User: The target is a STAS domain-containing protein from Lentisphaerota.

Target sequence: MESKLLYATQDGVTLFQVIGRGTYKICPSFRKCCEDLLAAKDATGVTIDLSRCESMDSTFMGIMVMLGIKMRGKIPLLVVNAKPVHRTLLDGIGVSRVWRFVDEPVTDMNWHNLAQASAGAIKDMTNLAPIILEAHQALIDLDPANLPKFKDVVELLKAEQQP

Starting minibinder: MSDARKTELYRRQIRVALEAQRHRLPGLDEGEFERAVDEIDRRLEAAKAAGAPPSVPLMYELIDEYLDERER

Co-folded model of the target and the binder:
């Protein structure tokens, strides 16, 4: 199965669509796009469409939270078309504190492929560790109840960053 | 951090990550769940023996591979 993160812009709103699995593998591109949004400061909203999403890991959700924390109060952040199981997962780690859930029809967009990932191991893992760390720190910063869930992975990632 | 400590932290994080994906493992009792954690932990150790040092990205990949196998 091949997973994709798609990107579009409509009326100043940046839209993402997750196809398949939203995992750490697509997060370097996702994070870079989020940084560009933050630097440009011209987006009027961000929407993530989960209608074709099968699963998400904590790294992907952590990047959503990182953007949510940094954009809080500035522009609307919407999650559209989340299946009930995904709403439960996202609510359980606190995403709803910074993203609002709505249901909307999926419309035709001029989608661009922002990232794609195949099953199997990624050979170059060097640049992933800082991104995974940032994501999990954002989850902990958002909600202290996340600390017991992620303290171990944060400790491992910090040890990997220290020579 | 000692290798023993790292091994403990990886195992605990495997459990947390697998628990978050429990909806992809329907019908497992607690013993079966712990055996799933054990298997992923063994794969991480096997990768180390084959020359792939443990890392968080590798751990996540092994969890993904395990979940994919169980869904087939």
């Amino acid at each position: 199965m091949e997973s994709k993160l798609l990107y579009a812009t409509q009326d100043g709103v940046t839209l993402f669509q997750v196809i398949g699995r939203g995992t750490y593998k697509i997060c370097p591109s996702f994070r870079k796009c989020c940084e560009d949004l933050l630097a440009a400061k011209d987006a009027t909203g961000v929407t993530i469409d989960l209608s074709r999403c099968e699963s998400m890991d904590s790294t992907f959700m952590g990047i959503m939270v990182m953007l949510g924390i940094k954009m809080r109060g500035k522009i609307p952040l919407l999650v559209v078309n989340a299946k009930p199981v995904h709403r439960t997962l996202l609510d359980g780690i606190g995403v709803s504190r910074v993203w609002r859930f709505v249901d909307e029809p999926v419309t035709d967009m001029n989608w661009h492929n922002l990232a794609q990932a195949s099953a199997g191991a990624i050979k170059d893992m060097t640049n992933l560790a800082p991104i995974i760390l940032e994501a999990h720190q954002a989850l902990i910063d958002l909600d202290p109840a996340n600390l017991p869930k992620f303290k171990d992975v944060v400790e491992l990632l910090k040890a990997e960053q220290q020579p | 951090m000692s290798d023993a400590r790292k091994t403990e932290l990886y195992r605990r994080q495997i459990r947390v990550a697998l628990e978050a994906q429990r909806h992809r493992l329907p019908g497992l009792d607690e013993g079966e769940f712990e055996r799933a954690v054990d298997e992923i932990d063994r794969r991480l150790e096997a990768a180390k023996a084959a020359g792939a040092p443990p890392s968080v990205p590798l751990m996540y990949e092994l969890i993904d591979e395990y979940l994919d196998e169980r869904e087939r």

Every structure and binding outcome here is a prediction from a modelled interface, not a measurement.

The first variant combines R12E, E61Y and D68W. Binder R12 forms a salt bridge with target D152, E61 pairs with target K25 and hydrogen bonds to Y24 and G120, and D68 pairs with target R21. Is predicted binding better, worse or the same?

Expert: Worse, so the starting design remains the baseline. E12 only grazes target D152, Y61 lies against G120, I122 and M125, and W68 rests on the target's M1, R21 and A119. The added packing probably cannot repay the broken salt bridges, though no substitution can be blamed alone.

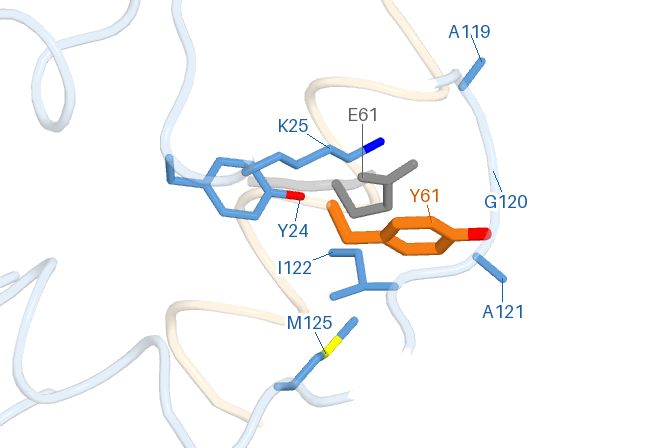
E61Y near target Y24, K25, G120, I122 and M125, with the old side chain gray, the new one orange and target residues blue. In every panel, a dashed line is a polar contact in that particular model; the text counts only contacts that most of the models share.

User: Binder V56, in helix 3, sits against target I132, V153, L156 and L157, with a backbone hydrogen bond to E160. Is V56Y likely to make the binder stickier?

Expert: No, it is predicted to be less sticky. The tyrosine reaches toward target Y24, H136 and T59 but gives up L156, L157 and E160. Neighboring binder P57 also shifts, suggesting that the ring is too large for this hydrophobic site.

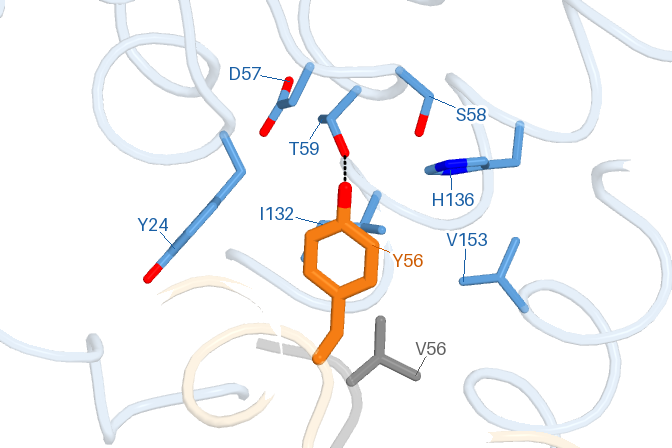
V56Y with target Y24, T59, I132, H136 and V153.

User: In helix 1, binder L9 rests on target D152, E155 and L156. Does L9F improve predicted affinity?

Expert: No, predicted affinity drops. Phenylalanine touches the same residues, but the salt bridge from binder R5 to target E155 disappears. The broad, rigid ring may disturb how the helices lie together.

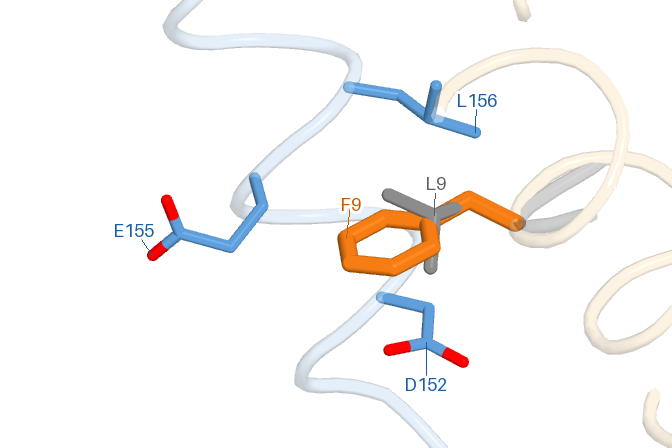
L9F with target D152, E155 and L156.

User: Binder H23 leans on target V85. How does H23F compare with the baseline?

Expert: It is predicted to bind about the same, so H23 stays. Phenylalanine also leans on V85, suggesting that either ring can supply this modest contact.

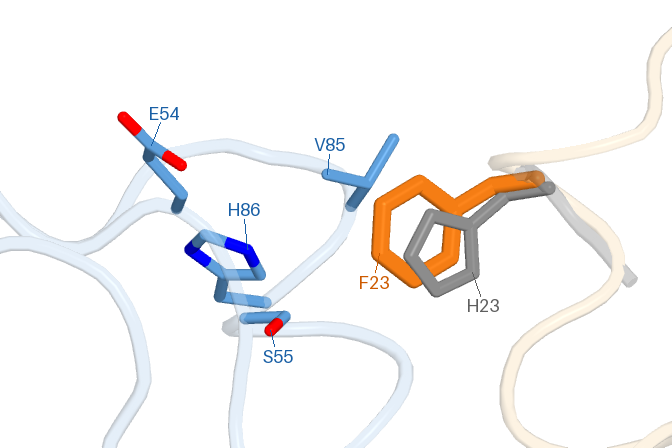
H23F near target V85 and H86.

User: Binder L58 only brushes target M125. Would L58S be expected to make the binder stickier?

Expert: No, binding is likely about unchanged, and L58 stays. Serine brushes M125 too, so this position probably contributes little to the interface.

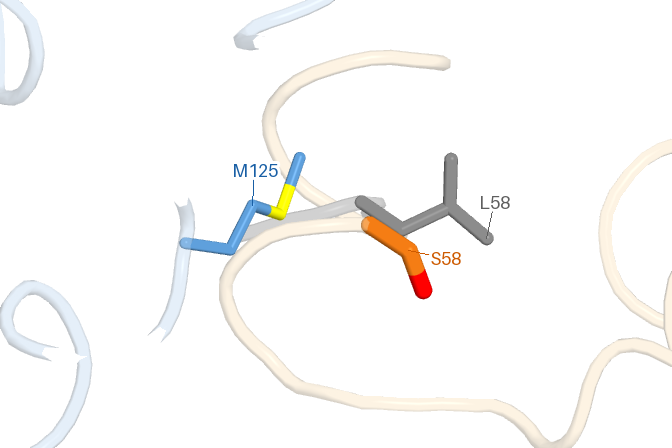
L58S beside target M125.

User: Next come R5Y, R12M and Q21R together. Binder R5 and R12 form salt bridges with target E155 and D152, and binder Q21 hydrogen bonds to the backbone of target M56. Does predicted affinity improve?

Expert: No, it falls sharply, and the model cannot place the binder reliably, so there are no new contacts to interpret. Removing those salt bridges while putting a positive charge at the glutamine's site could be responsible, but the effects cannot be separated.

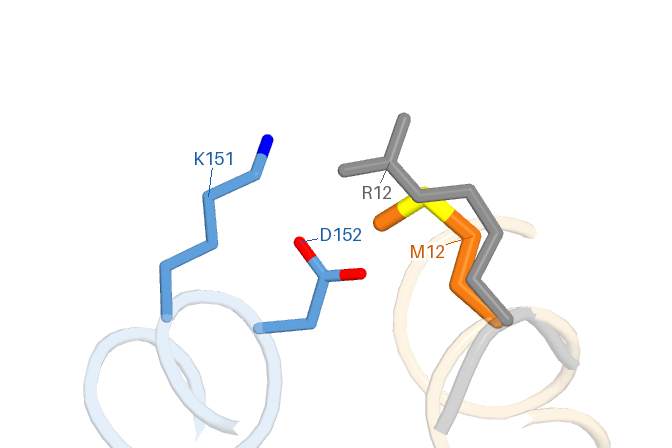
R12M near target K151 and D152, with the variant laid onto the baseline's pose.

User: Binder Q13 touches target V153 and hydrogen bonds to its backbone. Is Q13I predicted to be better, worse or the same?

Expert: About the same, so Q13 stays. Isoleucine cannot make that hydrogen bond but fits against target D152, V153 and L156. Its compact, branched shape may offer enough packing to compensate.

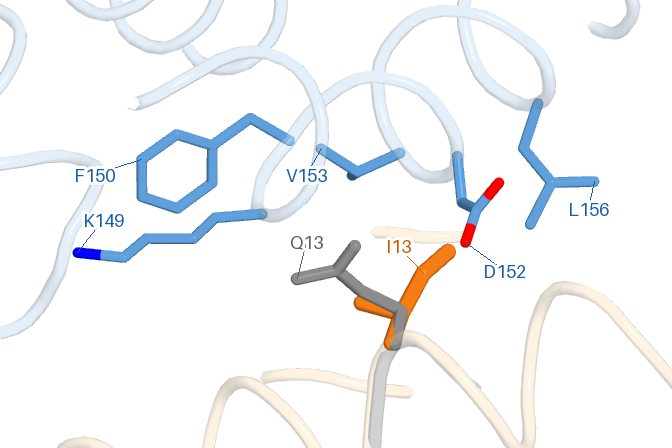
Q13I with target D152, V153 and L156.

User: Binder Y60 nestles against target Y24, I132 and H136, and hydrogen bonds to H136. Is Y60H likely to be stickier?

Expert: No, it is predicted to be less sticky. Histidine keeps only the contact with Y24. The smaller, more polar ring probably cannot fill the space extending to I132 and H136.

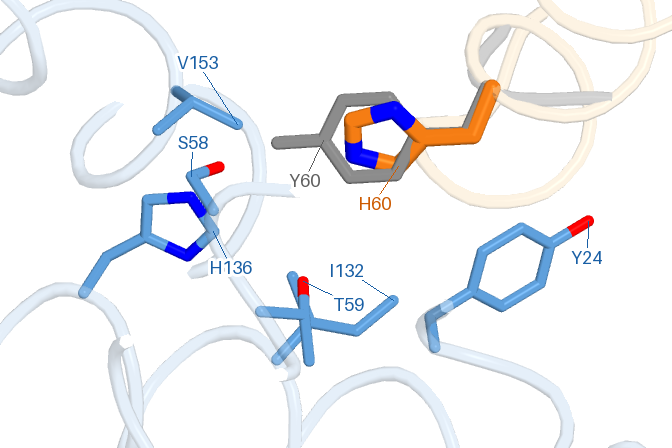
Y60H with target Y24, I132 and H136.

User: Binder Y10 covers target L156 and hydrogen bonds to E160. Does Y10N raise the computed affinity?

Expert: No, computed affinity drops. Asparagine hardly reaches L156 and misses E160, while binder K6 also loses its hold on L156. A short polar side chain seems a poor cover for that leucine.

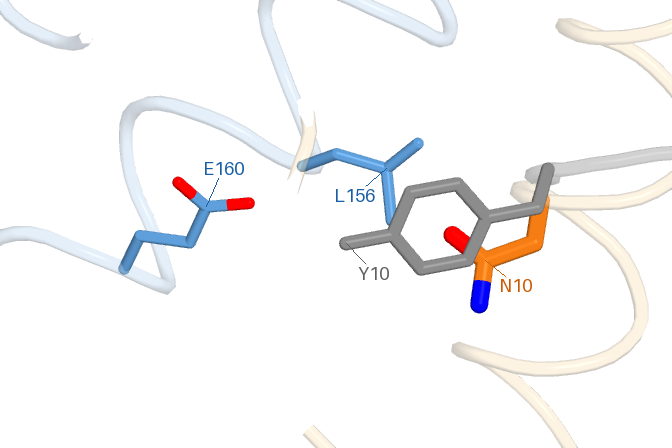
Y10N with target L156 and E160.

User: Now take L9A, A52P and Y60F together. Binder L9 contacts target D152, E155 and L156, loop residue A52 has no consistent partner, and Y60 contacts target Y24, I132 and H136. How does the prediction compare?

Expert: About the same, and none is kept. A9 still touches D152 and L156, and P52 has no stable contact. F60 loses the hydrogen bond to H136 but retains the tyrosine's packing and adds target V153. Alongside Y60H, this suggests that a large hydrophobic ring matters more than the hydroxyl, although the substitutions could mask one another.

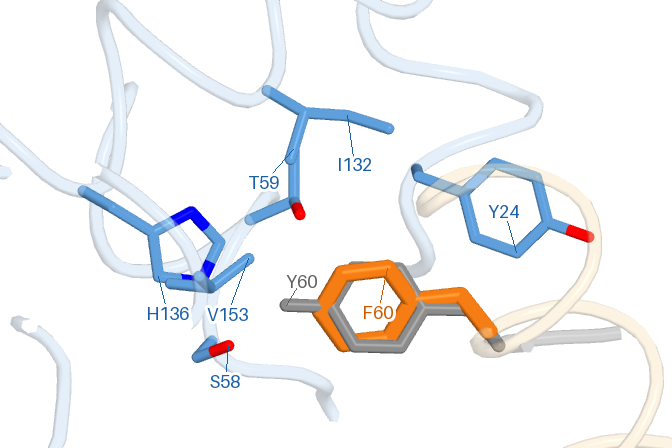
Y60F with target Y24, I132, H136 and V153.

User: Binder R24 lies against target S55, close to the like charge of target R21. Is R24Q expected to be stickier?

Expert: No, binding is likely about unchanged, so R24 stays. Glutamine only skims both residues. Any relief from repulsion may be offset by the lost packing.

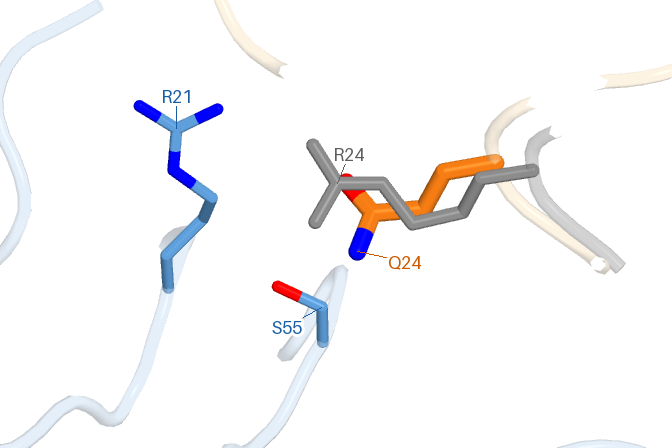
R24Q with target R21 and S55.

User: Back at binder Q13, with its hydrogen bond to the backbone of target V153, does Q13M improve predicted affinity?

Expert: No, predicted affinity drops steeply. Methionine touches target D152, V153 and L156, just as isoleucine does, so those contacts do not explain the difference. Binder K6 loses target L156 and Y10 loses its bond to E160, hinting that the longer side chain shifts helix 1.

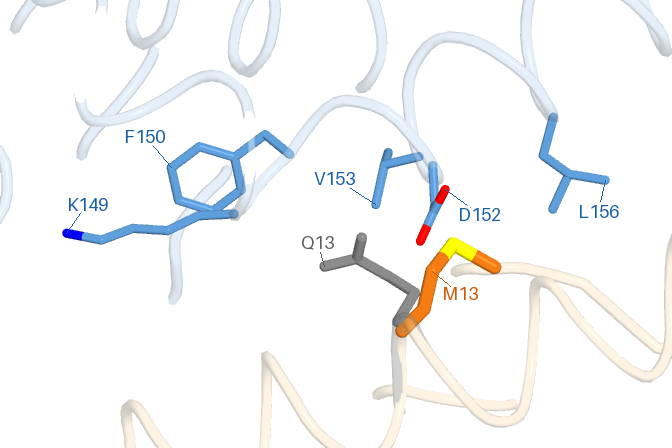
Q13M with target D152, V153 and L156.

User: And L9M, where the binder's leucine meets target D152, E155 and L156? Better, worse or the same?

Expert: The prediction is about the same, so L9 stays. Methionine keeps those partners, and the binder's R5 salt bridge survives. A flexible chain seems easier to accommodate here than phenylalanine's ring.

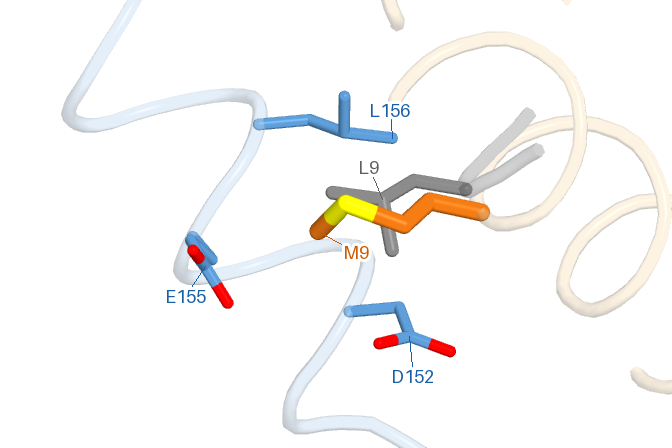
L9M with target D152, E155 and L156.

User: Binder P57, early in helix 3, presses against target M125, L128 and I132. Is P57T likely to make the binder stickier?

Expert: Yes, it is predicted to be stickier, and it becomes the baseline. Threonine keeps only M125, while binder V56 loses target I132 and binder E61 loses its salt bridge to K25 and a hydrogen bond to Y24. The contacts do not explain the gain. Replacing rigid proline may let the helix settle differently, but that is conjecture.

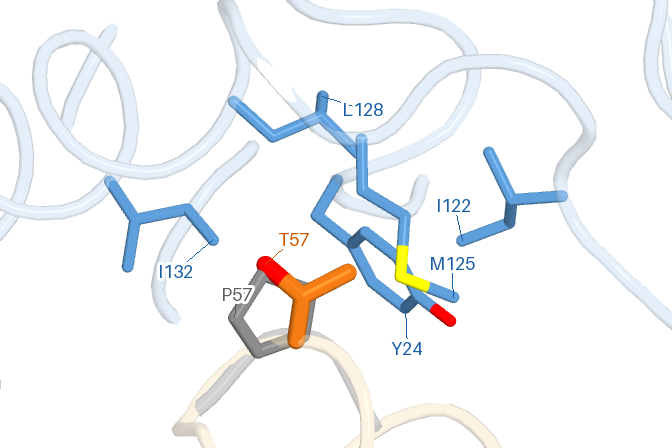
P57T with target M125, L128 and I132.

User: On this new baseline, the binder's loop residue S55 just grazes target E160. Does S55T improve predicted affinity?

Expert: No, predicted affinity is about steady, and S55 stays. Threonine makes fuller contact with E160, but an extra methyl group against a charged residue probably offers little.

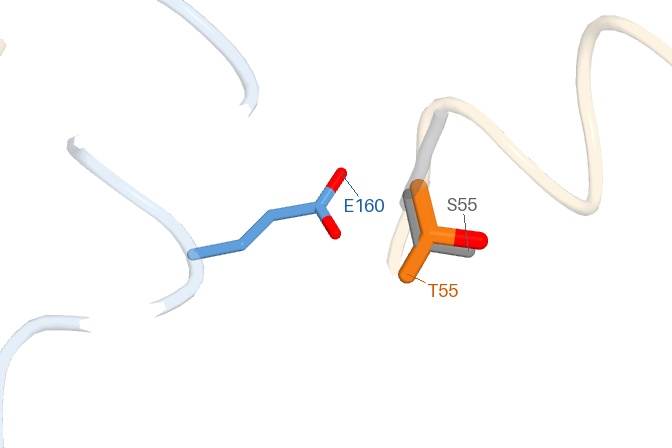
S55T beside target E160.

User: Binder Q21 hydrogen bonds to the backbone of target M56. How does Q21V compare in the prediction?

Expert: It is worse. Valine scarcely reaches target S55 and M56, and its side chain cannot hydrogen bond. Binder Q13 and Y60 also lose their bonds to target V153 and H136, so the glutamine may help position the binder as a whole.

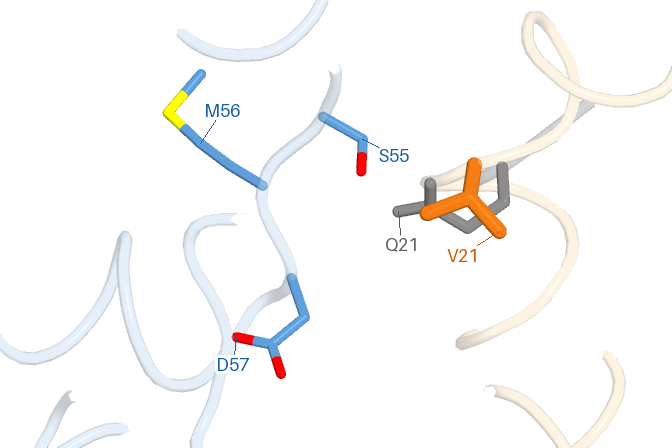
Q21V with target S55, M56 and D57.

User: The next variant carries A20L, I40V and D68E. Binder A20 is in faint contact with target L89, I40 in helix 2 has no consistent target partner, and D68 pairs with target R21. Is it likely to be stickier?

Expert: Yes, it is predicted to be stickier, and all these substitutions join P57T in the baseline. L20 fills space against target L89 and F150, E68 keeps the salt bridge and adds packing on R21, and V40 still has no stable contact. Binder R24 also gains a hydrogen bond to target S55. Better hydrophobic filling and a longer acidic side chain are both plausible causes, but neither is tested alone.

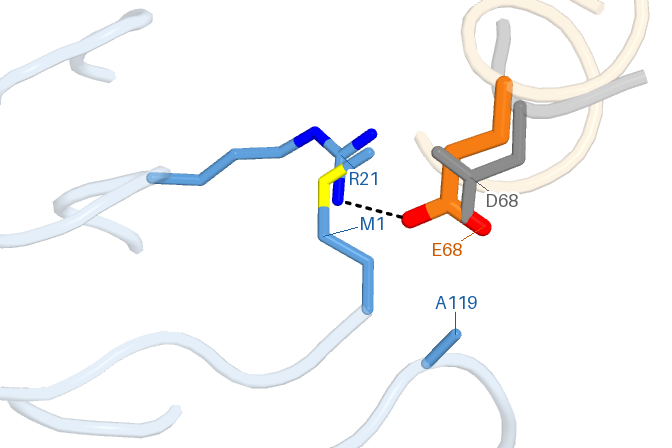
D68E with target M1, R21 and A119.

User: Binder E61 now makes only a backbone hydrogen bond with target Y24. Does E61A raise predicted affinity?

Expert: No, predicted affinity holds about level, so E61 stays. Alanine only brushes Y24, while binder T57 picks up target L128. With the K25 salt bridge already gone, the glutamate probably has little left to contribute.

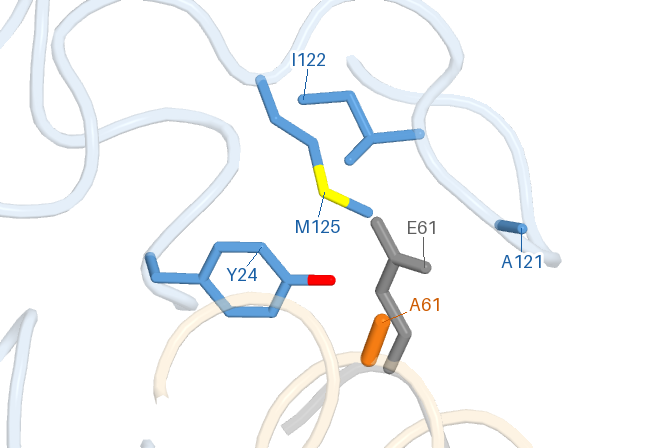
E61A with target Y24, A121, I122 and M125.

User: Consider V16L, S55P and E68L together. Binder V16 touches target K149, S55 grazes target E160, and E68 pairs with target R21. Is predicted binding better, worse or the same?

Expert: Worse, so the baseline stands. L16 adds target F150, P55 still only grazes E160, and L68 touches R21 without a salt bridge. Binder Q13 also loses its bond to target V153. The lost polar interactions may outweigh the extra packing, though the blame cannot be assigned to one substitution.

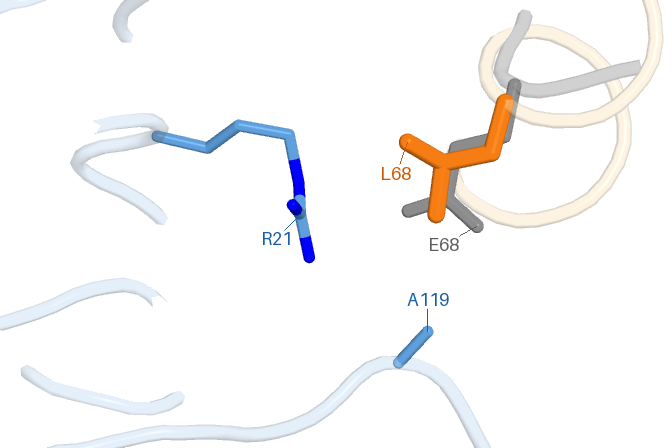
E68L with target R21 and A119.

User: Which design comes out best, and what does this target want from a binder?

Expert: The best design carries A20L, I40V, P57T and D68E. It has a confidently modelled interface and is predicted to bind better than the start.

Final sequence: MSDARKTELYRRQIRVALELQRHRLPGLDEGEFERAVDEVDRRLEAAKAAGAPPSVTLMYELIDEYLEERER

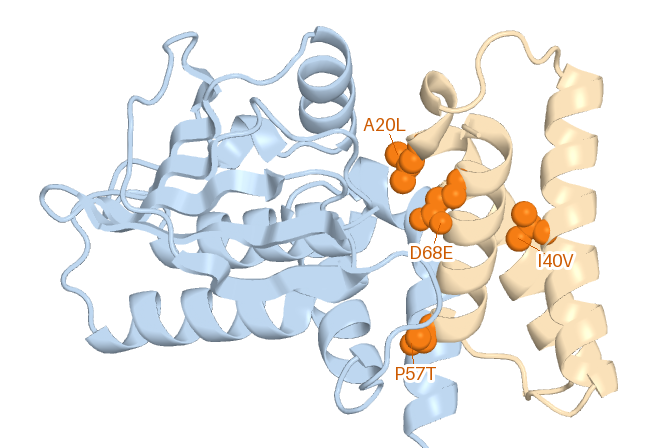
The whole final complex, with the target pale blue, the binder pale orange and side chains that differ from the start as orange spheres.

The predictions favor hydrophobic side chains of matching size. In helix 3, that means a compact valine at binder position 56 against target V153, L156 and L157, threonine over proline at 57, and a large aromatic at 60 against target Y24, I132 and H136. In helix 1, they favor leucine or methionine at 9 and tyrosine at 10 over target L156. Leucine at 20, against target L89 and F150, looks useful, though it is only tested with other substitutions.

They also favor keeping polar partners: binder Q21 for the backbone of target M56, and glutamine at 13 for the backbone of V153, with isoleucine tolerated there. Binder R5 and R12 suit target E155 and D152, and an acid at 68 suits target R21, although that evidence comes from combined variants. Binder positions 23, 24, 55, 58 and 61 tolerate the single substitutions tried.

The predictions argue against phenylalanine at 9, tyrosine at 56, smaller polar residues at 10 and 60, valine at 21, methionine at 13, and trading salt bridges for hydrophobic bulk.